Designing a nanobody against an ABM domain-containing protein

The target is an ABM domain-containing protein from Myxococcota, or possibly one domain of it: MANMVIAVYRPREGHEARLLEVVREHVPALRRLGLATARPPVVLRAKDGSLLEIFEWVSAEAVEKAHHHPEVQKLWARFEEVCEWTPLGALEEAKVPFSHFDLVEF

The starting binder is a nanobody, numbered sequentially along its chain: QVQLVESGGGLVQAGGSLRLSCAASGSTSSILRYGWYRQAPGKQRELVAVIMYSGITSYADSVEGRSTISSDNAKNTVYLQLSSLKPEDTAVYYCNASDFKPGYSEPSDDYWGQGTQVTVSS

Predicted complex (target, then binder):
Amino acid sequence: MANMVIAVYRPREGHEARLLEVVREHVPALRRLGLATARPPVVLRAKDGSLLEIFEWVSAEAVEKAHHHPEVQKLWARFEEVCEWTPLGALEEAKVPFSHFDLVEF
Amino acid sequence: QVQLVESGGGLVQAGGSLRLSCAASGSTSSILRYGWYRQAPGKQRELVAVIMYSGITSYADSVEGRSTISSDNAKNTVYLQLSSLKPEDTAVYYCNASDFKPGYSEPSDDYWGQGTQVTVSS
């Protein structure tokens, strides 16, 4: 069963542009590997510079396959270089009922 | 289930070098990622270097060119070689091990050592 997720990437200082490039490649790479659905991702920027990537896995099994896939492992290592994965609840936007974000387009 | 013990810290003159070691024991077969972090007094803990089980490495800008992370999988040991040390490298250095679960709804299991002090005198 497909499922929607929200990933939150907090850029390391000075790596904001590189984070954008990695995110740009992320869902397209997953899609080419049959791991993400054809639903376009939504990418948002929070006030602190974090990016939120909202996308859809084809299944829970796709997540498992991603962890063992060499191309995905290389991609996620690039994320490690430029950002931290953080909880959604760490954002100031998570504290208000009508959160505003900037839309990021590629 | 995983225990990490750091060693190799100490007092060193600026410009010097140290090799930190992190010995892992316990249920290490699920570990896909090791990292070194550091925390200076009054600062937040920051990433220094990461090594993936595949051998892929990455480094924080503050230590790039001055550090090398490596592993000896036969000994379950991860090393951090620091060179050209500066007073701003003074911190407690922590080893981290993770089963590395980006994409899952549950958080990764992360294991931390007790830390080893590195002090760089000017």
């Amino acid at each position: 069963m497909a499922n929607m997720v929200i990933a939150v990437y907090r850029p390391r200082e000075g790596h904001e542009a590189r984070l954008l490039e990695v995110v740009r490649e992320h869902v397209p790479a997953l899609r080419r590997l049959g791991l993400a659905t054809a639903r376009p991702p939504v990418v948002l920027r929070a006030k602190d510079g974090s990016l939120l990537e909202i996308f859809e896995w084809v299944s829970a099994e796709a997540v498992e396959k991603a962890h063992h896939h060499p191309e995905v492992q290389k991609l996620w290592a690039r994320f490690e270089e430029v950002c931290e994965w953080t909880p959604l609840g760490a954002l100031e936007e998570a504290k208000v009922p009508f959160s505003h974000f900037d839309l990021v387009e590629f | 289930q995983v225990q990490l013990v750091e060693s190799g810290g100490g007092l060193v003159q600026a410009g010097g070098s140290l090799r930190l070691s992190c010995a892992a024991s316990g249920s290490t077969s699920s570990i896909l990622r090791y990292g070194w972090y550091r925390q200076a007094p009054g600062k937040q803990r920051e990433l220094v270097a990461v090594i993936m089980y595949s051998g892929i490495t990455s480094y924080a800008d503050s230590v790039e060119g001055r550090s090398t992370i490596s592993s000896d999988n036969a000994k379950n040991t991860v090393y951090l070689q620091l060179s050209s040390l500066k007073p701003e490298d003074t911190a407690v250095y922590y080893c981290n091990a993770s089963d590395f679960k980006p994409g899952y709804s549950e958080p990764s299991d992360d294991y931390w050592g007790q830390g080893t002090q590195v002090t760089v005198s000017s």

Every structure and every effect on binding here is a computer prediction, presumably a reasonable guess, but never a measurement.

The first mutant changes phenylalanine 100 to arginine in the binder's CDR3, where the ring rests against the target's Trp76, Glu80 and Trp85. It underperforms the starting design in silico, and no reliable binding pose emerges. Arginine might seem a good partner for Glu80, but a charged, flexible side chain is probably a poor substitute for a ring beside two tryptophans. The starting design remains the running best.

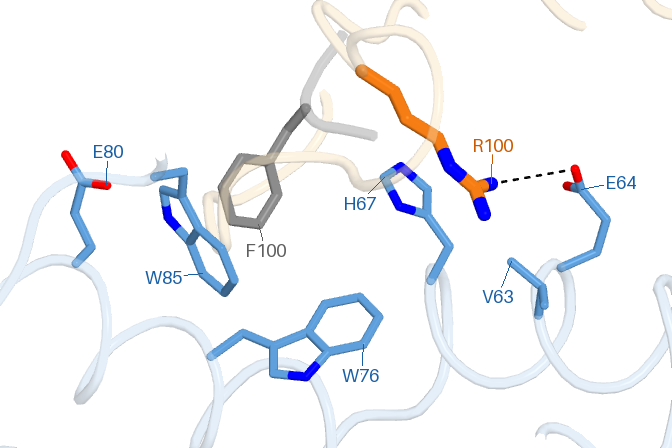
Phenylalanine 100 to arginine near the target's Trp76, Glu80 and Trp85, with the old side chain gray, the new one orange and target residues blue. Each close-up shows one of several predicted models, with close polar atoms joined by dashes; the description keeps to bonds found in a majority of the models.

The second mutant combines valine 50 to serine and serine 58 to arginine in CDR2 with tyrosine 104 to phenylalanine in CDR3. Val50 grazes the target's Glu80, Ser58 lies against its Glu81, and Tyr104 contacts its Val63 and His67 while hydrogen bonding to Glu64. In silico, the combination underperforms the running best, and its placement on the target is uncertain. Phenylalanine lacks the hydroxyl for that hydrogen bond, but any of the three replacements could be responsible.

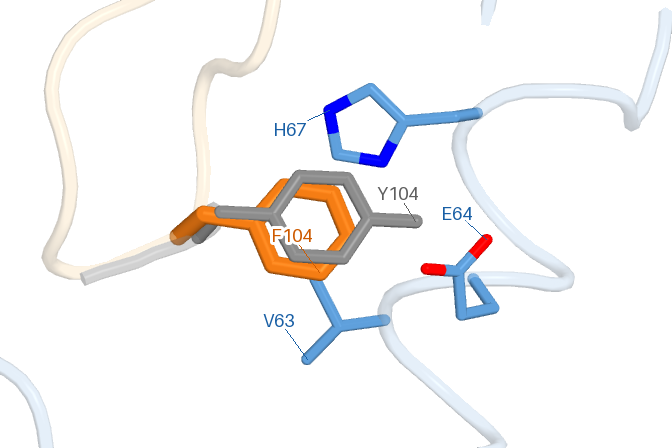
Tyrosine 104 to phenylalanine, with the target's Val63, Glu64 and His67.

Next comes tyrosine 104 to asparagine alone, removing the ring that meets the target's Val63, Glu64 and His67. This mutant outperforms the running best in silico and takes its place. Asn104 keeps only the His67 contact, and the binder's Pro102 loses its hold on that histidine. Meanwhile, the binder's Leu32 reaches the target's His67 and His68, and its Met52 reaches Gln73. The benefit may come from this resettling of the loops more than from asparagine itself.

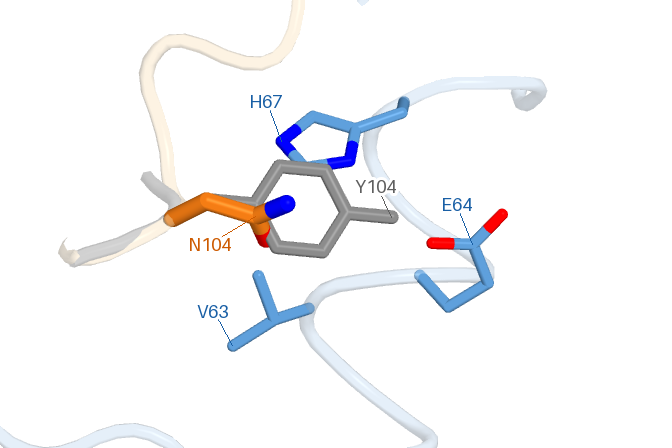
Tyrosine 104 to asparagine, with the target's Val63, Glu64 and His67.

With Asn104 in place, the next mutant changes phenylalanine 100 to leucine, again at the ring that contacts the target's Trp76, Glu80 and Trp85. It underperforms by a wide margin in silico and yields no trustworthy pose. Leucine is hydrophobic but smaller and branched. Together with the arginine result, this suggests that the site favors a broad, flat aromatic surface.

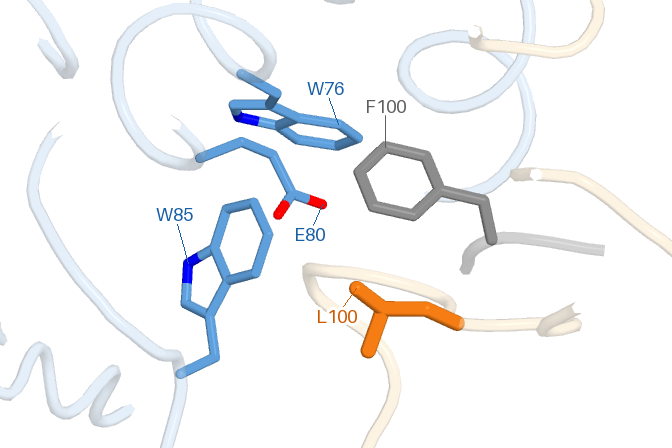
Phenylalanine 100 to leucine, with the target's Trp76, Glu80 and Trp85.

In CDR1, the binder's Arg33 lies against the target's Glu80 and forms a salt bridge with it. Changing arginine 33 to aspartate gives a mutant that badly underperforms in silico. No convincing complex is predicted, probably because an attractive pair of charges has become a repulsive one.

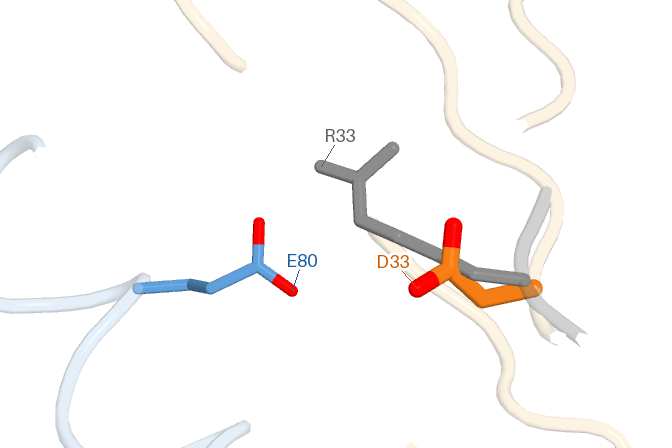
Arginine 33 to aspartate, laid onto the earlier design's pose, with the target's Glu80.

The next replacement is serine 54 to valine in CDR2, where the serine hydrogen bonds to the target's Gln73. The mutant ties with the running best in silico and is not kept. Val54 nestles against Gln73, while the binder's Tyr53 gains a contact with Gln73 and a hydrogen bond to the backbone of the target's His68. These gains may offset the lost serine bond.

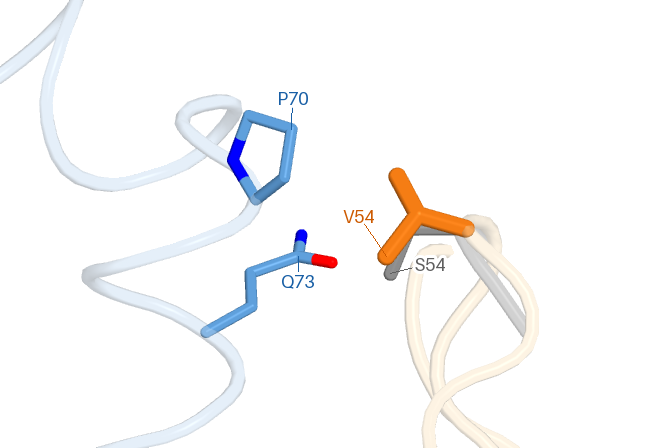
Serine 54 to valine, with the target's Pro70 and Gln73.

Three CDR2 replacements now arrive together: valine 50 to phenylalanine, serine 54 to threonine and tyrosine 59 to arginine. Val50 and Tyr59 only brush the target's Glu80 and Glu81, respectively, and Ser54 has its hydrogen bond to Gln73. The mutant outperforms in silico, so all three join Asn104 in the running best.

Phe50 spreads across the target's Ala77, Glu80 and Glu81, Thr54 leans on Gln73, and Arg59 makes no lasting contact. The binder's Tyr53 bonds to the backbone of the target's His67, and its Leu47 and Arg33 sit close to the target's Arg12, the latter a meeting of like charges. The contacts that the binder's Leu32 and Met52 had gained disappear. Fuller coverage of the target's helical surface is a plausible explanation, though this mutant alone cannot divide the credit.

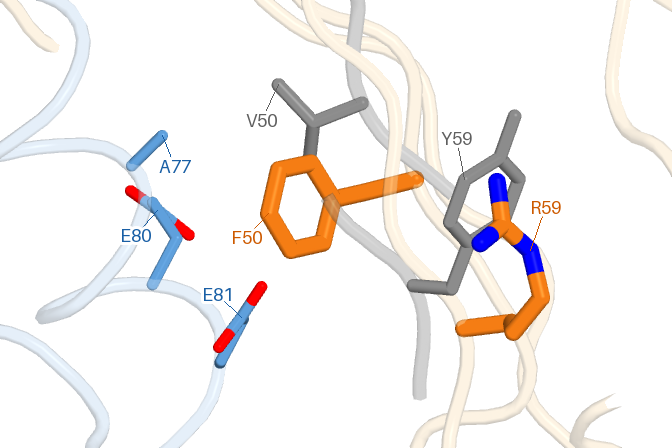
Valine 50 to phenylalanine and tyrosine 59 to arginine, with the target's Ala77, Glu80 and Glu81.

The following mutant returns threonine 54 to serine, taking a methyl group from the residue that leans on the target's Gln73. In silico, it underperforms heavily. Ser54 regains its hydrogen bond and a few contacts return elsewhere, but the binder's Tyr53 loses its backbone bond to the target's His67, and Arg33 no longer lies snugly along Glu80. A branched side chain may help seat CDR2, since both valine and threonine come with a Tyr53 bond to the target's backbone. Valine brought no net gain earlier, however, so any benefit seems to depend on the surrounding residues.

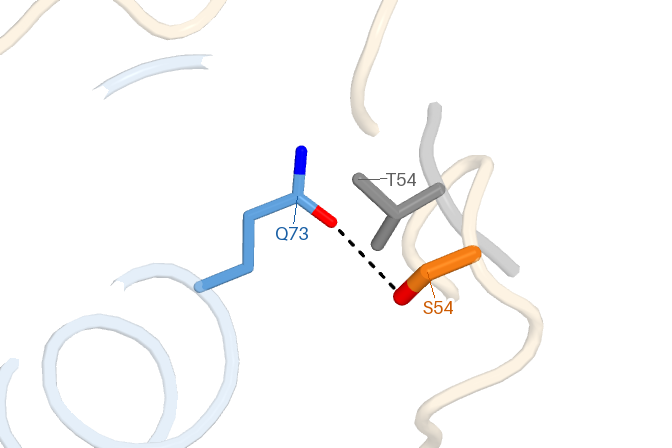
Threonine 54 to serine, with the target's Gln73.

Arginine 33 to glutamate alters the binder residue that bridges to the target's Glu80 and now also sits near its Arg12. This mutant strongly underperforms in silico, with no dependable pose. A negative charge could in principle suit Arg12, but as with aspartate, repulsion from Glu80 appears to matter more.

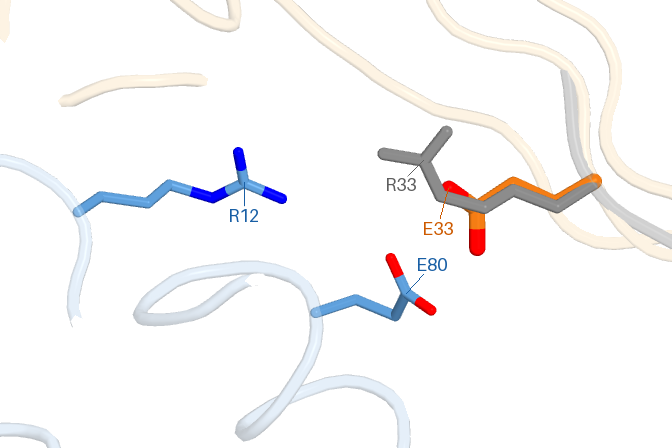
Arginine 33 to glutamate, laid onto the earlier design's pose, with the target's Arg12 and Glu80.

In CDR3, lysine 101 to arginine replaces a residue that forms a salt bridge with the target's Glu64 and touches its His67. The in silico result is about level with the running best, and the lysine stays. Arg101 makes both of the same contacts, although the binder's Arg33 fits less closely against the target's Glu80. Either long, positive side chain seems to serve.

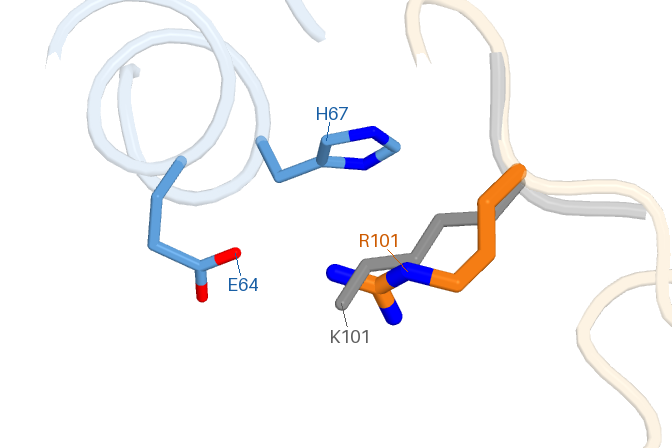
Lysine 101 to arginine, with the target's Glu64 and His67.

Next is asparagine 104 to tyrosine, restoring the starting residue where the asparagine now only skims the target's Val63. The mutant outperforms by a large margin in silico and becomes the running best. Tyr104 again covers the target's Val63 and His67 and hydrogen bonds to Glu64, while the binder's Lys101 gives up its Glu64 salt bridge and most of its contact with His67.

The same swap in the opposite direction helped earlier. The three CDR2 replacements have arrived since then, and the Leu32 and Met52 contacts that came with asparagine have gone. Perhaps the remodelled CDR2 lets the tyrosine contribute more fully, although its own contacts are the same as at the start and do not explain the reversal.

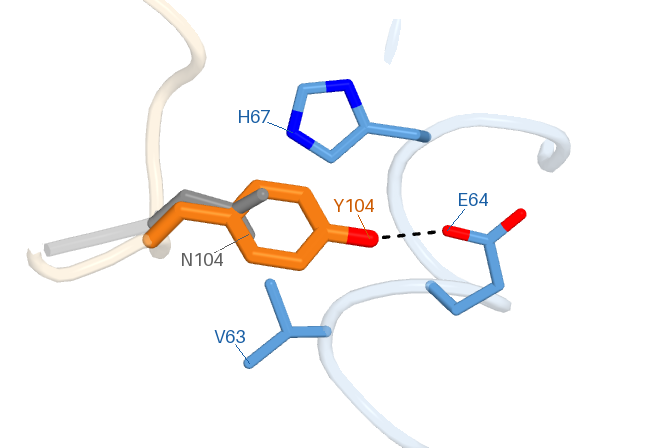
Asparagine 104 to tyrosine, with the target's Val63, Glu64 and His67.

Arginine 33 to lysine revisits the binder's salt bridge with the target's Glu80, next to Arg12. In silico, this mutant roughly matches the running best, which keeps its arginine. Lys33 lies less closely along Glu80 but preserves the bridge and remains near Arg12. Set beside the two acidic replacements, this suggests that positive charge is the main requirement.

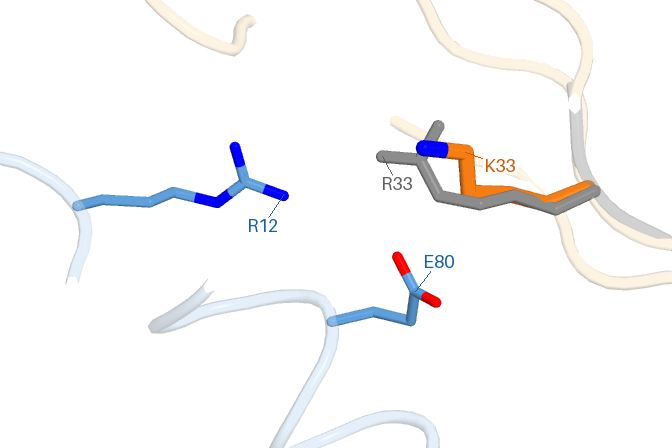
Arginine 33 to lysine, with the target's Arg12 and Glu80.

Another CDR2 mutant combines phenylalanine 50 to valine, tyrosine 53 to serine and isoleucine 56 to valine. Phe50 covers the target's Ala77, Glu80 and Glu81, Tyr53 bonds to the backbone of its His67, and Ile56 rests on its Gln73, Lys74 and Ala77. The mutant underperforms sharply in silico. Both valines hardly reach the target, Ser53 has no consistent contact, and the binder's Ser58 loses a hydrogen bond to the target's Glu81. Shrinking three side chains probably leaves the interface underfilled, though their separate costs are hidden.

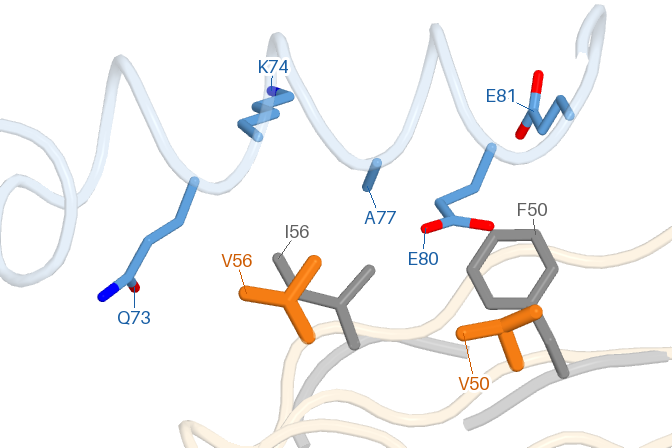
Isoleucine 56 to valine and phenylalanine 50 to valine, with the target's Gln73, Lys74, Ala77, Glu80 and Glu81.

The next mutant joins isoleucine 56 to leucine with lysine 101 to proline and proline 102 to isoleucine. Ile56 sits on the target's Gln73, Lys74 and Ala77, and Lys101 lightly touches His67. Pro102 tucks against the target's Trp76 and Trp85, with a backbone hydrogen bond to His67. Here the mutant greatly underperforms in silico, and its pose is unresolved. Proline restricts the backbone, so moving it by one position may reshape CDR3, but the leucine could also contribute.

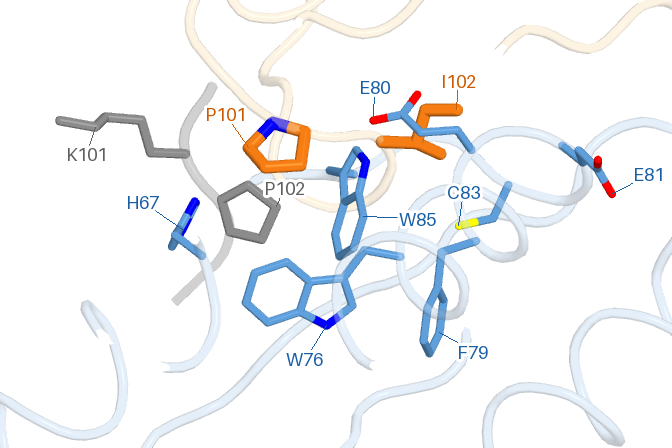
Proline 102 to isoleucine and lysine 101 to proline, laid onto the earlier design's pose, with target residues including His67, Trp76 and Trp85.

The binder's Ser58 touches the target's Glu81 and hydrogen bonds to it. With serine 58 to aspartate, the design underperforms severely in silico and has no credible pose. Aspartate normally cannot donate that hydrogen bond, and it likely puts one negative charge against another.

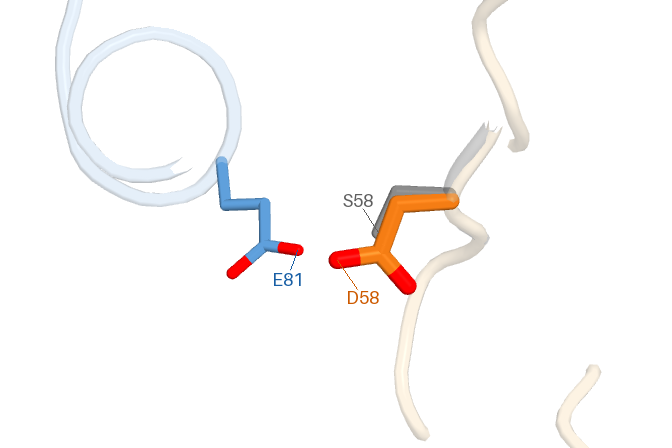
Serine 58 to aspartate, laid onto the earlier design's pose, with the target's Glu81.

Phenylalanine 50 to valine is now made by itself, removing the ring from the target's Ala77, Glu80 and Glu81. It markedly underperforms in silico. Val50 just grazes Glu80, and despite a few new contacts elsewhere, the binder's Ile56 loses the target's Ala77 and its Ser58 loses the bond to Glu81. This isolates Phe50 as important, probably both for covering the helix and for positioning its neighbors.

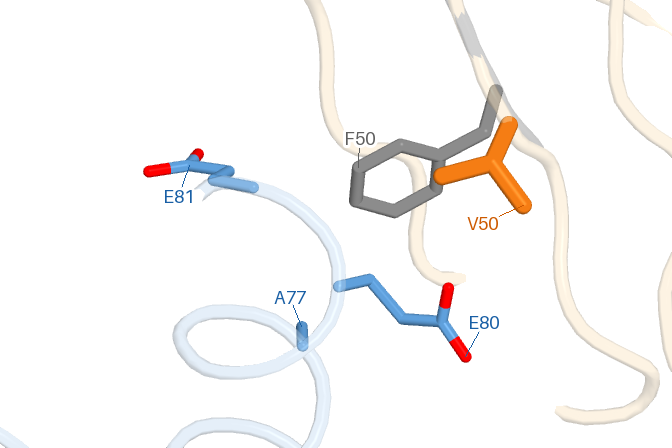
Phenylalanine 50 to valine, with the target's Ala77, Glu80 and Glu81.

A further mutant combines arginine 33 to lysine, phenylalanine 100 to methionine and tyrosine 104 to arginine. Arg33 bridges to the target's Glu80, Phe100 now rests mainly on Trp85, and Tyr104 engages Val63, Glu64 and His67. In silico, it underperforms by a long way. Lys33 keeps its bridge, Arg104 forms one with the target's Glu64, and Met100 meets Trp76 and makes a backbone bond to His67. However, these residues no longer cover the target's Val63 and Trp85, and several CDR2 contacts vanish. Since lysine alone was tolerated, losing one or both aromatic rings is the likelier cause.

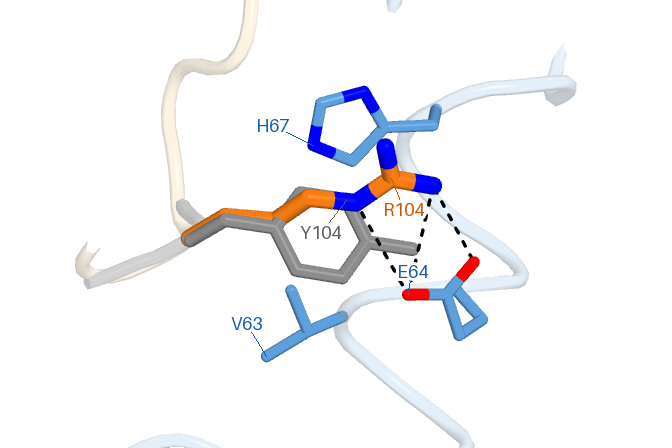
Tyrosine 104 to arginine, with the target's Val63, Glu64 and His67.

The best design overall differs from the start by valine 50 to phenylalanine, serine 54 to threonine and tyrosine 59 to arginine, with Tyr104 restored. It far outperforms the starting design in silico, and its interface is predicted with confidence: QVQLVESGGGLVQAGGSLRLSCAASGSTSSILRYGWYRQAPGKQRELVAFIMYTGITSRADSVEGRSTISSDNAKNTVYLQLSSLKPEDTAVYYCNASDFKPGYSEPSDDYWGQGTQVTVSS

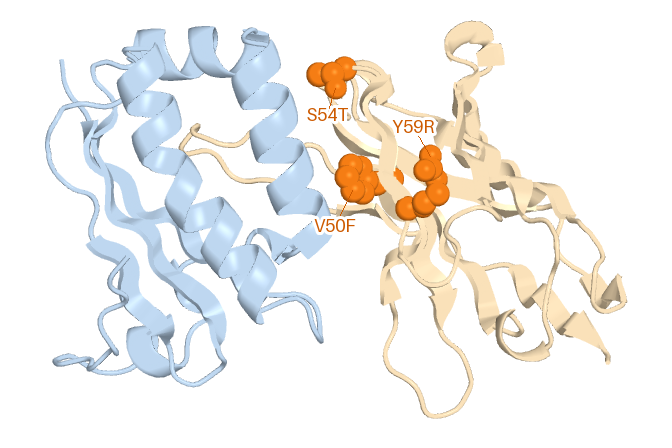
The whole final complex, with the target pale blue, the binder pale orange and side chains that differ from the start as orange spheres.

The predictions favor a binder that covers this target's helical face with aromatic rings and respects its negative charges. They favor phenylalanine at binder position 50, over the target's Ala77, Glu80 and Glu81, and at position 100, beside Trp85. Position 33 calls for arginine or lysine to pair with the target's Glu80. Threonine suits position 54 against Gln73, and tyrosine suits position 104 against Val63, Glu64 and His67, both once the rest of the revised CDR2 is in place.

The binder's Ser58 supplies a neutral hydrogen bond partner for the target's Glu81. Its Tyr53, Ile56 and Pro102 also carry contacts, though they were changed only in combinations, and Arg59 has no demonstrated role. The predictions argue against acidic residues at binder positions 33 and 58, against giving up the rings at 50 and 100, and against assuming that a replacement keeps its value after other parts of the interface change.